Target sequence: MSLDGFIAGPDDSMDWAFAYGETTSLANETMKRIGAILAGRRWYQLATERWNGVGGIYGGAYDGRVFVLTHRPSDKSEDPRINFVSDGIEEAVATAQTAAGDRDVGIFGASLSQQCLQAGLLDEIVIHLAPVLLGGGVELFSGGDGKRIDLERISLGKGEQLTDLRFRVVKQ

Starting binder sequence: MTEDELERLRRRENGEGFVIAEDFFPALTAAYKRLLEEAEARGDEEAVERVKKEFHEEMRAFL

Modelled complex:
Amino acid sequence: MSLDGFIAGPDDSMDWAFAYGETTSLANETMKRIGAILAGRRWYQLATERWNGVGGIYGGAYDGRVFVLTHRPSDKSEDPRINFVSDGIEEAVATAQTAAGDRDVGIFGASLSQQCLQAGLLDEIVIHLAPVLLGGGVELFSGGDGKRIDLERISLGKGEQLTDLRFRVVKQ
Amino acid sequence: MTEDELERLRRRENGEGFVIAEDFFPALTAAYKRLLEEAEARGDEEAVERVKKEFHEEMRAFL
């Protein structure tokens, strides 16, 4: 994330991220703990066009299930690792948690992360803070209702240029 | 101990995981950076453009 709170530049540009490609302890630990993925429909559309579905996740290191939140009850995938959930975000999270067992559920998509946060379903936020100002673009958390949400820092680390932060979401 | 700390301890003792949002994937970016550097080192301009295109498209799937 840029210091000014963006995950993509003004044209959905990801060029800034090439300067900050590194393996950090927090990024590696987070990846290893993932037992299920909850994704938005945007992820599904792009992934099926480009990466043959689940096979591109974590450079092919991920072989688990992906749960795609959709408003379309008729959505189906040919990949048995991709499962659509049309019964809302609470059911999608519950289904992904059951599949994850004692492992974590990772969220793919900024809009889905915002929905989980607003519904009180988000437990933790991992930030890889880059020393860059983008001046605009896509925010990780946008379109809140103006309600204050408190965070507790539970981990602090550093990479070569990244500052790594892990926060617990304080549920009210 | 807060209510949140107590609930996290209960979930961990019960073998339950957490729901996590991560802002971007620096390890995946590092993998594409290595592919880009290899293509540049061998002078493969077509591979350079392909790696940049694939990186941008994969990262946009997380927006």

The target was a bacterial protein containing a bifunctional deaminase-reductase C-terminal domain, from the Terrabacteria group. The 63-residue minibinder laid its single strand between the target strands around Val105 and Val126. Its first helix faced charged surface residues, its second and third helices met the region around target Met14 and Phe18, and its tail reached target Ile7 and Ala110. All structures and outcomes here were computed, not measured.

## Variant 1: L28T+H56N

Binder Leu28 had no steady partner, while His56 in the third helix rested on target Ser13 and Met14. In terms of predicted binding, L28T+H56N made the binder superior to the starting design, and both swaps were kept.

Thr28 hydrogen-bonded to the backbone of target Gly59, and Asn56 to target Asp15 and the Met14 backbone. These small polar groups probably suited the available partners, though their contributions were not separated.

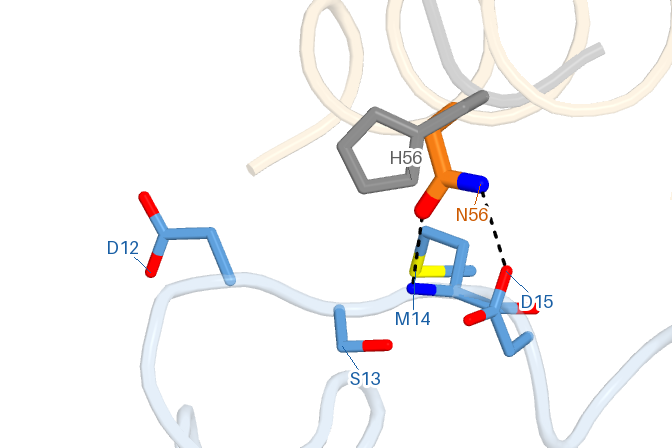
H56N near target Met14 and Asp15, with the old side chain gray, the new one orange and target residues blue. In every panel, a dashed line is a polar contact in that particular model; only those that persist from model to model count as bonds in the text.

## Variant 2: M59L+L63S

Binder Met59 touched target Met14, and the terminal Leu63 nestled among target Ile7, Ala8, Asp12 and Val138. After M59L+L63S, the binder was predicted to bind more loosely than the best design so far.

Leu59 still reached Met14, but Ser63 kept only a backbone hydrogen bond to target Ala110. Losing the tail's nonpolar packing was the more plausible cause.

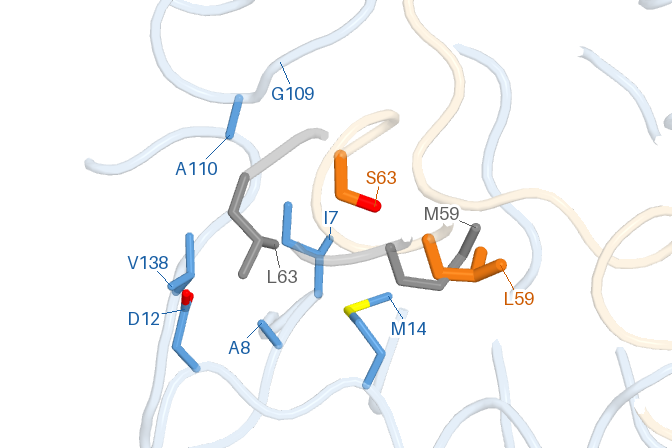
L63S and M59L beside target Ile7, Met14 and Val138.

## Variant 3: D4E+V19L+D23L

Binder Asp4 paired with target Arg168, strand residue Val19 touched target Ile107 and Leu122, and loop residue Asp23 hydrogen-bonded to the target backbone at Met1 and His128. D4E+V19L+D23L yielded a binder predicted to grip less firmly than the best design so far.

Glu4 switched to target Arg166, and Leu19 reached further nonpolar residues. Leu23 moved against target Ala110 and Leu140, giving up its hydrogen bonds, which may have loosened the strand's end.

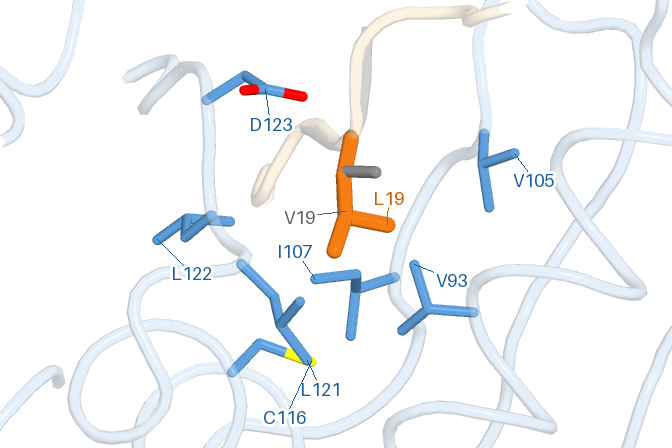
V19L among target Val93, Val105, Ile107 and Cys116.

## Variant 4: I20V+T29V+K33R

Binder Ile20 lay against target Asp104 and Glu124. In the second helix, Thr29 touched target Ala17 and Gly21, and Lys33 touched target Phe18. With I20V+T29V+K33R introduced, predicted affinity held steady, and the swaps were not kept.

Val20 preserved the strand contacts, Val29 shifted toward target Phe18 and Tyr20, and Arg33 bonded to that phenylalanine's backbone. Packing lost nearby may have offset any gain.

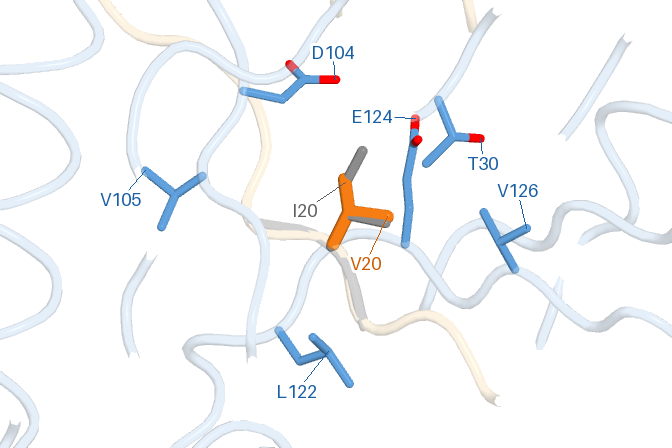
I20V beside target Asp104, Val105 and Glu124.

## Variant 5: T2Y+V19L+L36M

Binder Thr2 grazed target Arg168, Val19 sat against target Ile107 and Leu122, and Leu36 touched target Phe18. T2Y+V19L+L36M left the binder with predicted binding just as tight as before.

Tyr2 found no lasting partner, Met36 kept the same contact, and Leu19 added target Val93, Val105 and Cys116. Leucine thus seemed tolerated at 19, pointing to the other swaps in variant 3.

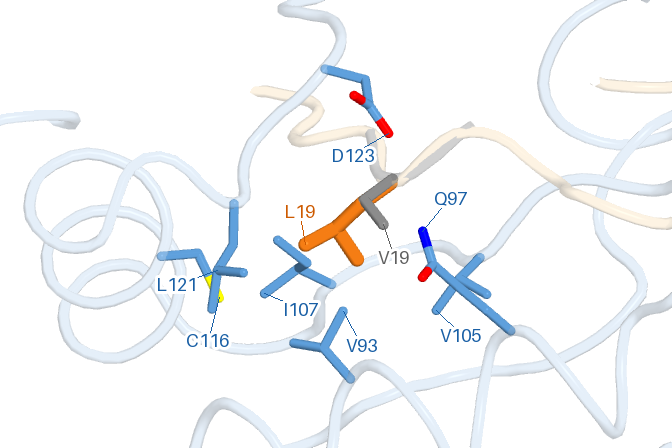
V19L near target Val93, Gln97 and Cys116.

## Variant 6: A21V+T28L

Binder Ala21, in the strand, touched target Leu122, and Thr28 bonded to the backbone of target Gly59. For binding, A21V+T28L was predicted to put the binder on par with the best design so far.

Val21 added target Ser113 and Ile125, while Leu28 lost the hydrogen bond. Either the effects cancelled or neither mattered much.

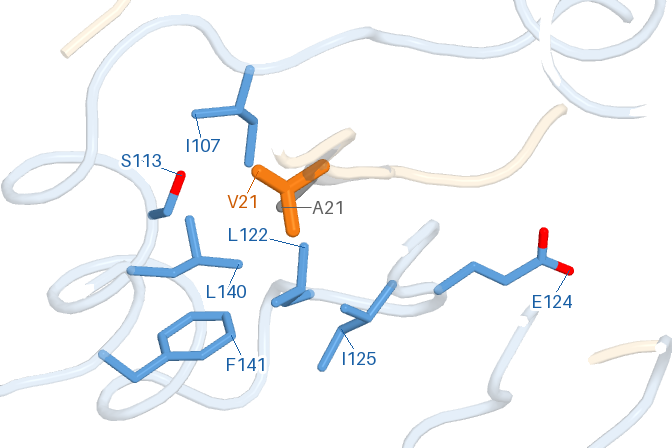
A21V among target Ser113, Leu122 and Ile125.

## Variant 7: Y32V+L63M

Binder Tyr32 leaned on target Gly55, and Leu63 occupied the patch around target Ile7 and Val138. After Y32V+L63M, the binder was expected to bind more loosely.

Val32 touched target Phe18 instead. Met63 gained target Met14 but lost Asp12 and Val138. Branched leucine may fit that patch better, although the second helix also lost contacts around target Gly55.

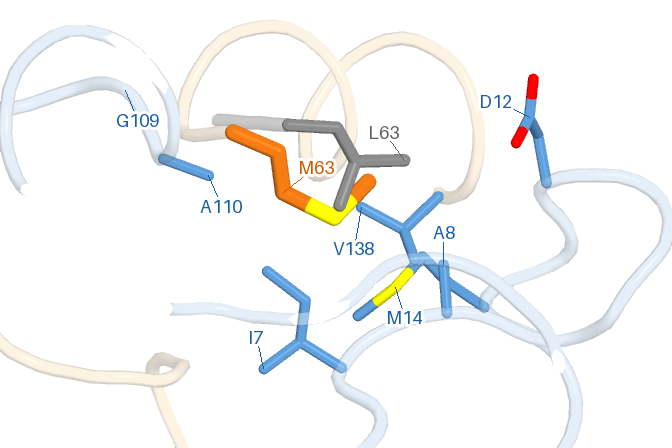
L63M near target Ile7, Ala8, Met14 and Val138.

## Variant 8: I20E+D23S+N56H

Binder Ile20 touched target Asp104 and Glu124, Asp23 bonded to target Met1 and His128, and Asn56 to target Met14 and Asp15. I20E+D23S+N56H yielded a binder with a weaker modelled grip than the best design so far.

Glu20 formed a salt bridge with target Arg33 but sat beside two acidic side chains. Ser23 lost Met1, and His56 lost the asparagine's hydrogen bonds. Repulsion and missing bonds could both have contributed.

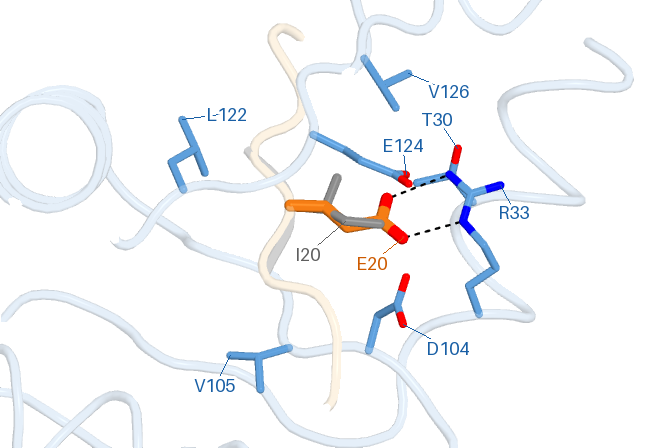
I20E beside target Arg33, Asp104 and Glu124.

## Variant 9: E5Q+R11D

In the binder's first helix, Glu5 lay near target Glu152, and Arg11 paired with target Asp123 close to target Lys171. With E5Q+R11D introduced, computed affinity stayed about level.

Neither new residue held a steady contact. Relief from like charges may have balanced the lost salt bridge, or these pairs simply counted for little.

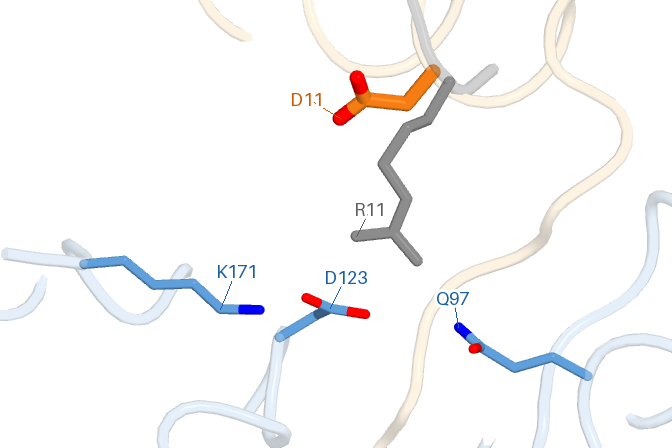
R11D with target Gln97, Asp123 and Lys171.

## Variant 10: I20V+A27Q

The best design so far was still variant 1, whose Ile20 touched target Asp104 and Glu124 and whose Ala27 only brushed target Glu22 and Thr23. By prediction, I20V+A27Q left the binder binding more tightly, and both swaps were carried forward.

Val20 kept the same contacts. Gln27 reached target Thr23 and Tyr58 and hydrogen-bonded to target Asn28 and the backbone of target Ala27. Its longer polar side chain offered the likelier explanation, although no variant isolated it.

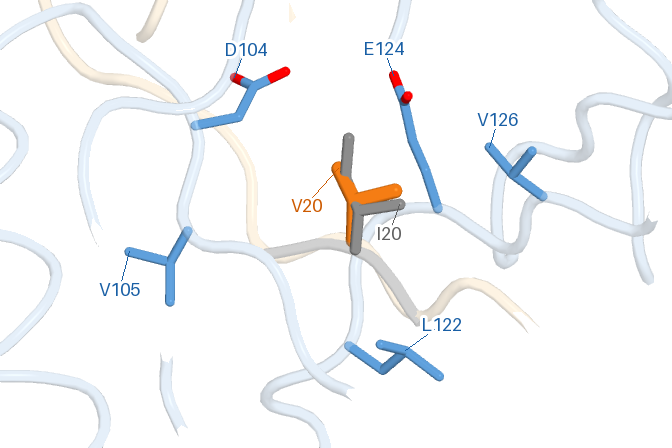
I20V near target Asp104, Glu124 and Val126.

## Variant 11: F18P+A21V

Binder Phe18 made backbone hydrogen bonds with target Asp104 and Val105 and touched target Asp123 and Glu124, while Ala21 touched target Leu122. In terms of modelled binding, F18P+A21V made the binder comparable to variant 10, which stayed in place.

Pro18 retained the Val105 bond but lost the one to Asp104, as fits a residue without a backbone NH. Extra packing by Val21 may have compensated.

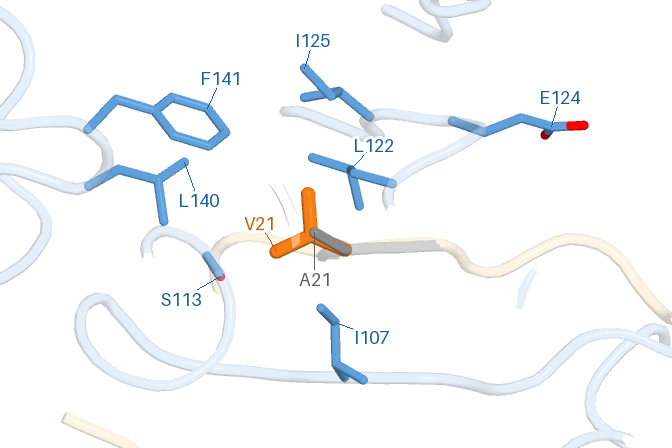
A21V beside target Ile107, Ser113 and Ile125.

## Variant 12: V19I+D23S

Binder Val19 touched target Ile107, Leu121 and Leu122, and Asp23 bridged the backbones of target Met1 and His128. After V19I+D23S, predicted binding was looser.

Ile19 gained target Val93 and Val105 but lost Leu121. Ser23 kept its bond to His128 but no longer reached Met1. That missing link may have mattered in this setting, but the swaps were not tested apart.

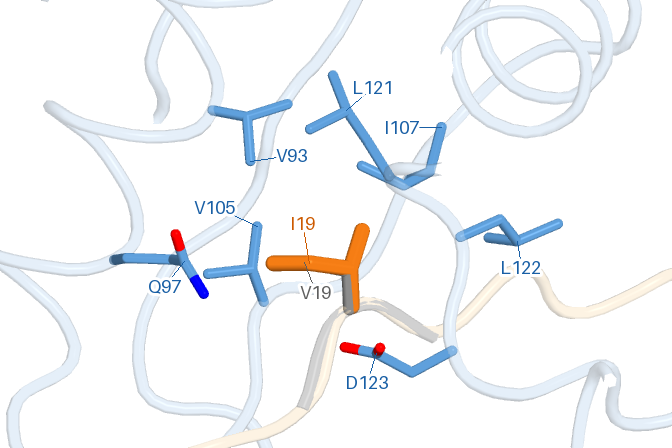
V19I among target Val93, Val105 and Leu121.

## Variant 13: E57L+R60P

In the binder's third helix, Glu57 formed a salt bridge with target Arg50, and Arg60 hydrogen-bonded with target Asp12 and Arg42. E57L+R60P yielded a binder predicted to grip far less firmly than the best design so far.

Those polar links vanished, leaving Leu57 skimming target Leu46 and Pro60 against target Met14. Proline may also have distorted the helix that positioned the tail.

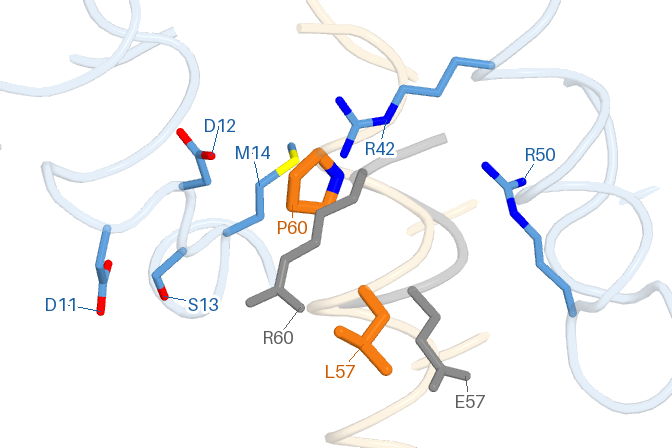
R60P and E57L near target Asp12, Arg42 and Arg50.

## Variant 14: D23S+T28L+N56H

Binder Asp23 hydrogen-bonded to target Met1 and His128, Thr28 to target Gly59, and Asn56 to target Met14 and Asp15. With D23S+T28L+N56H introduced, predicted affinity fell.

Of those bonds, only the one to His128 survived, and His56 merely rested on target Ser13 and Met14. Removing polar links from several places at once probably explained the decline.

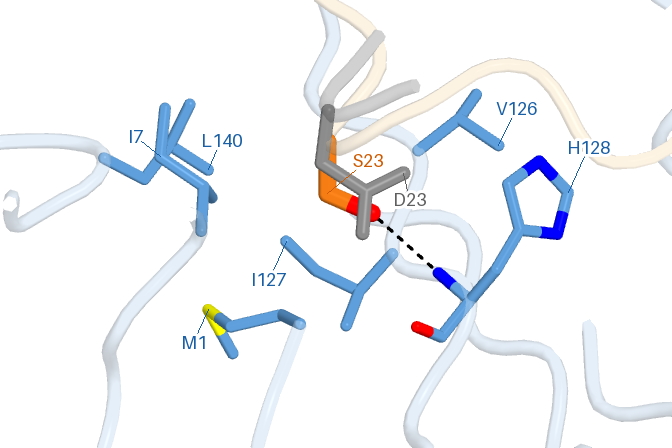
D23S beside target Met1, Ile127 and His128.

## Variant 15: D23S+F25D+P26L

Binder Asp23 bonded to target Met1 and His128, and Phe25 lay on target Ile57, Tyr58 and Phe108. Pro26, opening the second helix, touched target Ala27, His128 and Leu162. D23S+F25D+P26L left the binder with tighter predicted binding, and all three swaps were kept.

Ser23 again lost Met1, Asp25 added a hydrogen bond to the backbone of target Tyr58, and Leu26 kept proline's partners. Since Ser23 had previously appeared only in poorer variants, its new neighbours may have outweighed it or reshaped the loop to suit it.

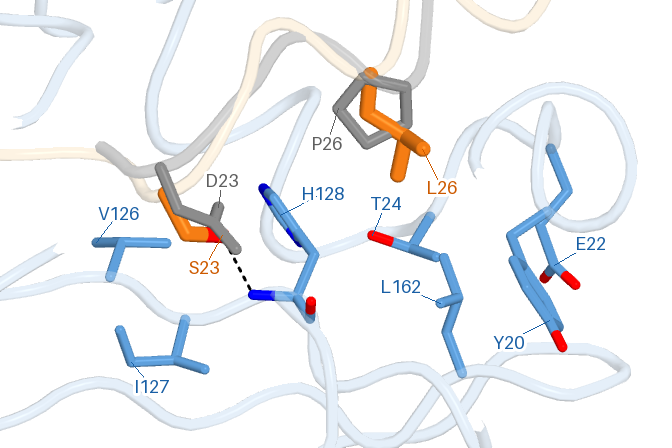
D23S and P26L near target Val126, His128 and Leu162.

## Variant 16: N56I+F62Y

Binder Asn56 bonded to target Met14 and Asp15, and Phe62 sat against target Trp43, Ile57 and Phe108. In terms of expected binding, N56I+F62Y made the binder inferior to variant 15.

Ile56 hardly reached the target, while Tyr62 traded the Ile57 contact for a hydrogen bond to Trp43. Isoleucine's side chain cannot hydrogen-bond, making it the more plausible liability.

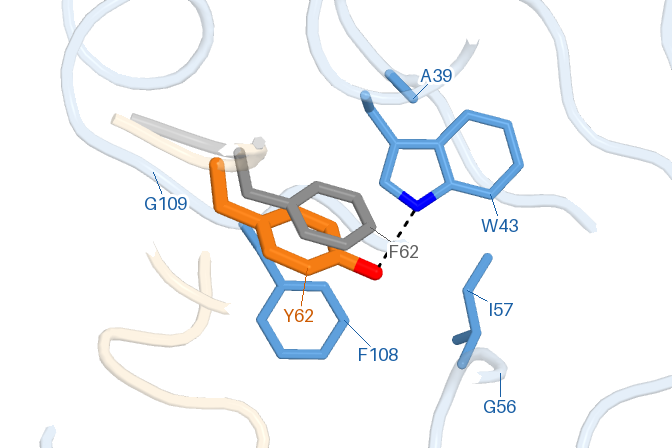
F62Y among target Trp43, Ile57 and Phe108.

## Variant 17: S23F+A30K+E58Y

Binder Ser23 bonded to target His128, Ala30 touched target Gly21 and Glu22, and Glu58 paired with target Arg50. After S23F+A30K+E58Y, the binder was predicted to bind more loosely.

Phe23 reached target Ala110, Ser113 and Leu140, and Lys30 reached target Thr23. Tyr58 exchanged the salt bridge for a bond to the backbone of target Gly56. Binder Glu22 also lost hydrogen bonds, so bulk at 23 may have disturbed the strand.

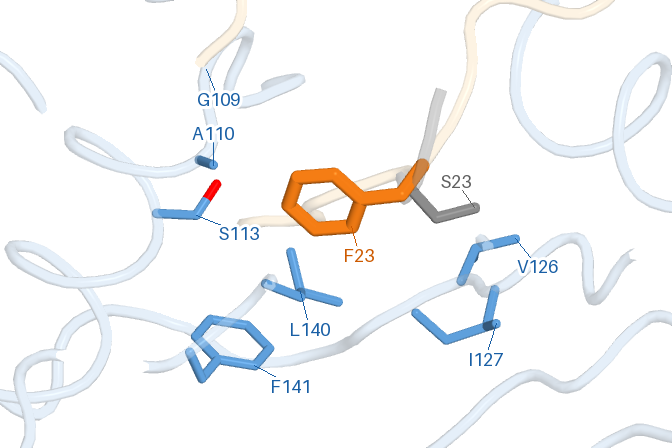
S23F beside target Ala110, Ser113, Ile127 and Leu140.

## Variant 18: V19I+K33R+E58R

Binder Val19 touched target Gln97 and Leu122, Lys33 touched target Phe18 and Gly21, and Glu58 paired with target Arg50. V19I+K33R+E58R yielded a binder expected to grip just as firmly as the best design so far.

Ile19 added nonpolar contacts, Arg33 bonded to the target backbone at Phe18 and Ala19, and Arg58 did so at Gly55. The salt bridge from position 58 therefore seemed replaceable.

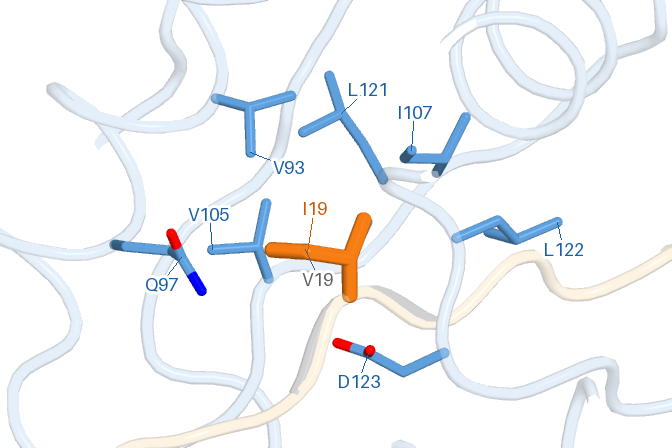
V19I near target Val93, Gln97, Val105 and Leu122.

## Variant 19: E16Q+A21V+F62Y

Binder Glu16 brushed target Gly101 and Asp102, Ala21 touched target Leu122, and Phe62 lay against target Trp43, Ile57 and Phe108. With E16Q+A21V+F62Y introduced, modelled affinity held steady.

Gln16 remained peripheral, Val21 packed more widely, and Tyr62 again bonded to Trp43. Tyrosine's apparent acceptability strengthened the suspicion that N56I had hurt variant 16.

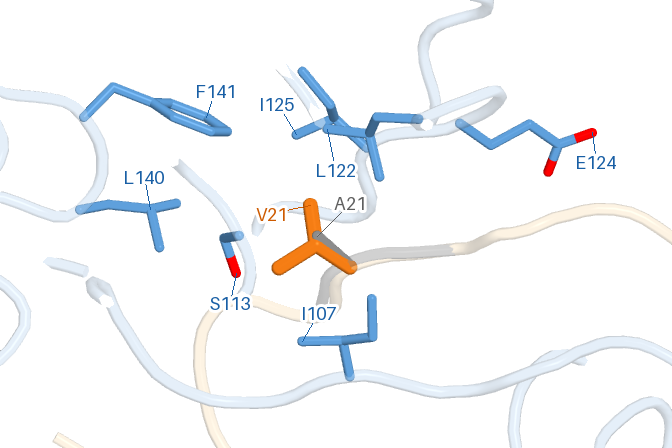
A21V among target Ile107, Ser113, Leu122 and Ile125.

## The final design and its lessons

Variant 15 was best overall, with far better predicted binding than the start. It carried I20V+D23S+F25D+P26L+A27Q+L28T+H56N.

Final sequence: MTEDELERLRRRENGEGFVVAESFDLQTTAAYKRLLEEAEARGDEEAVERVKKEFNEEMRAFL

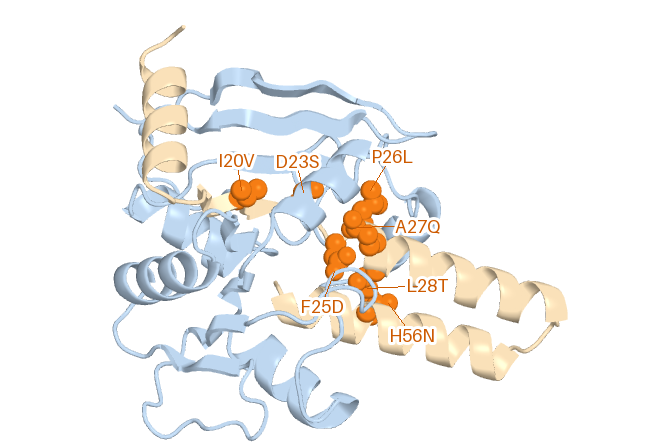
The final complex, with the target pale blue, the binder pale orange and side chains that differ from the start as orange spheres.

The predictions favored a binder strand at positions 18 to 22 that paired with target backbone on both sides. Aliphatic side chains suited its middle: valine, leucine or isoleucine at 19, valine or isoleucine at 20, and alanine or valine at 21. Extra packing there brought no evident gain.

Beyond the strand, improvements came with polar side chains that reached target backbone: Asp25, Gln27, Thr28 and Asn56, although each arrived with other swaps and Thr28 seemed dispensable. Position 23 appeared to prefer a small polar residue, with serine favored only alongside Asp25 and Leu26. At the far end, the preferred designs kept Glu57 and Arg60, an aromatic ring at 62 and leucine at 63.

The predictions disfavored combinations that put an acid at 20, a bulky nonpolar group at 23, histidine or isoleucine at 56, or serine or methionine at 63. Above all, they argued against leucine at 57 together with proline at 60.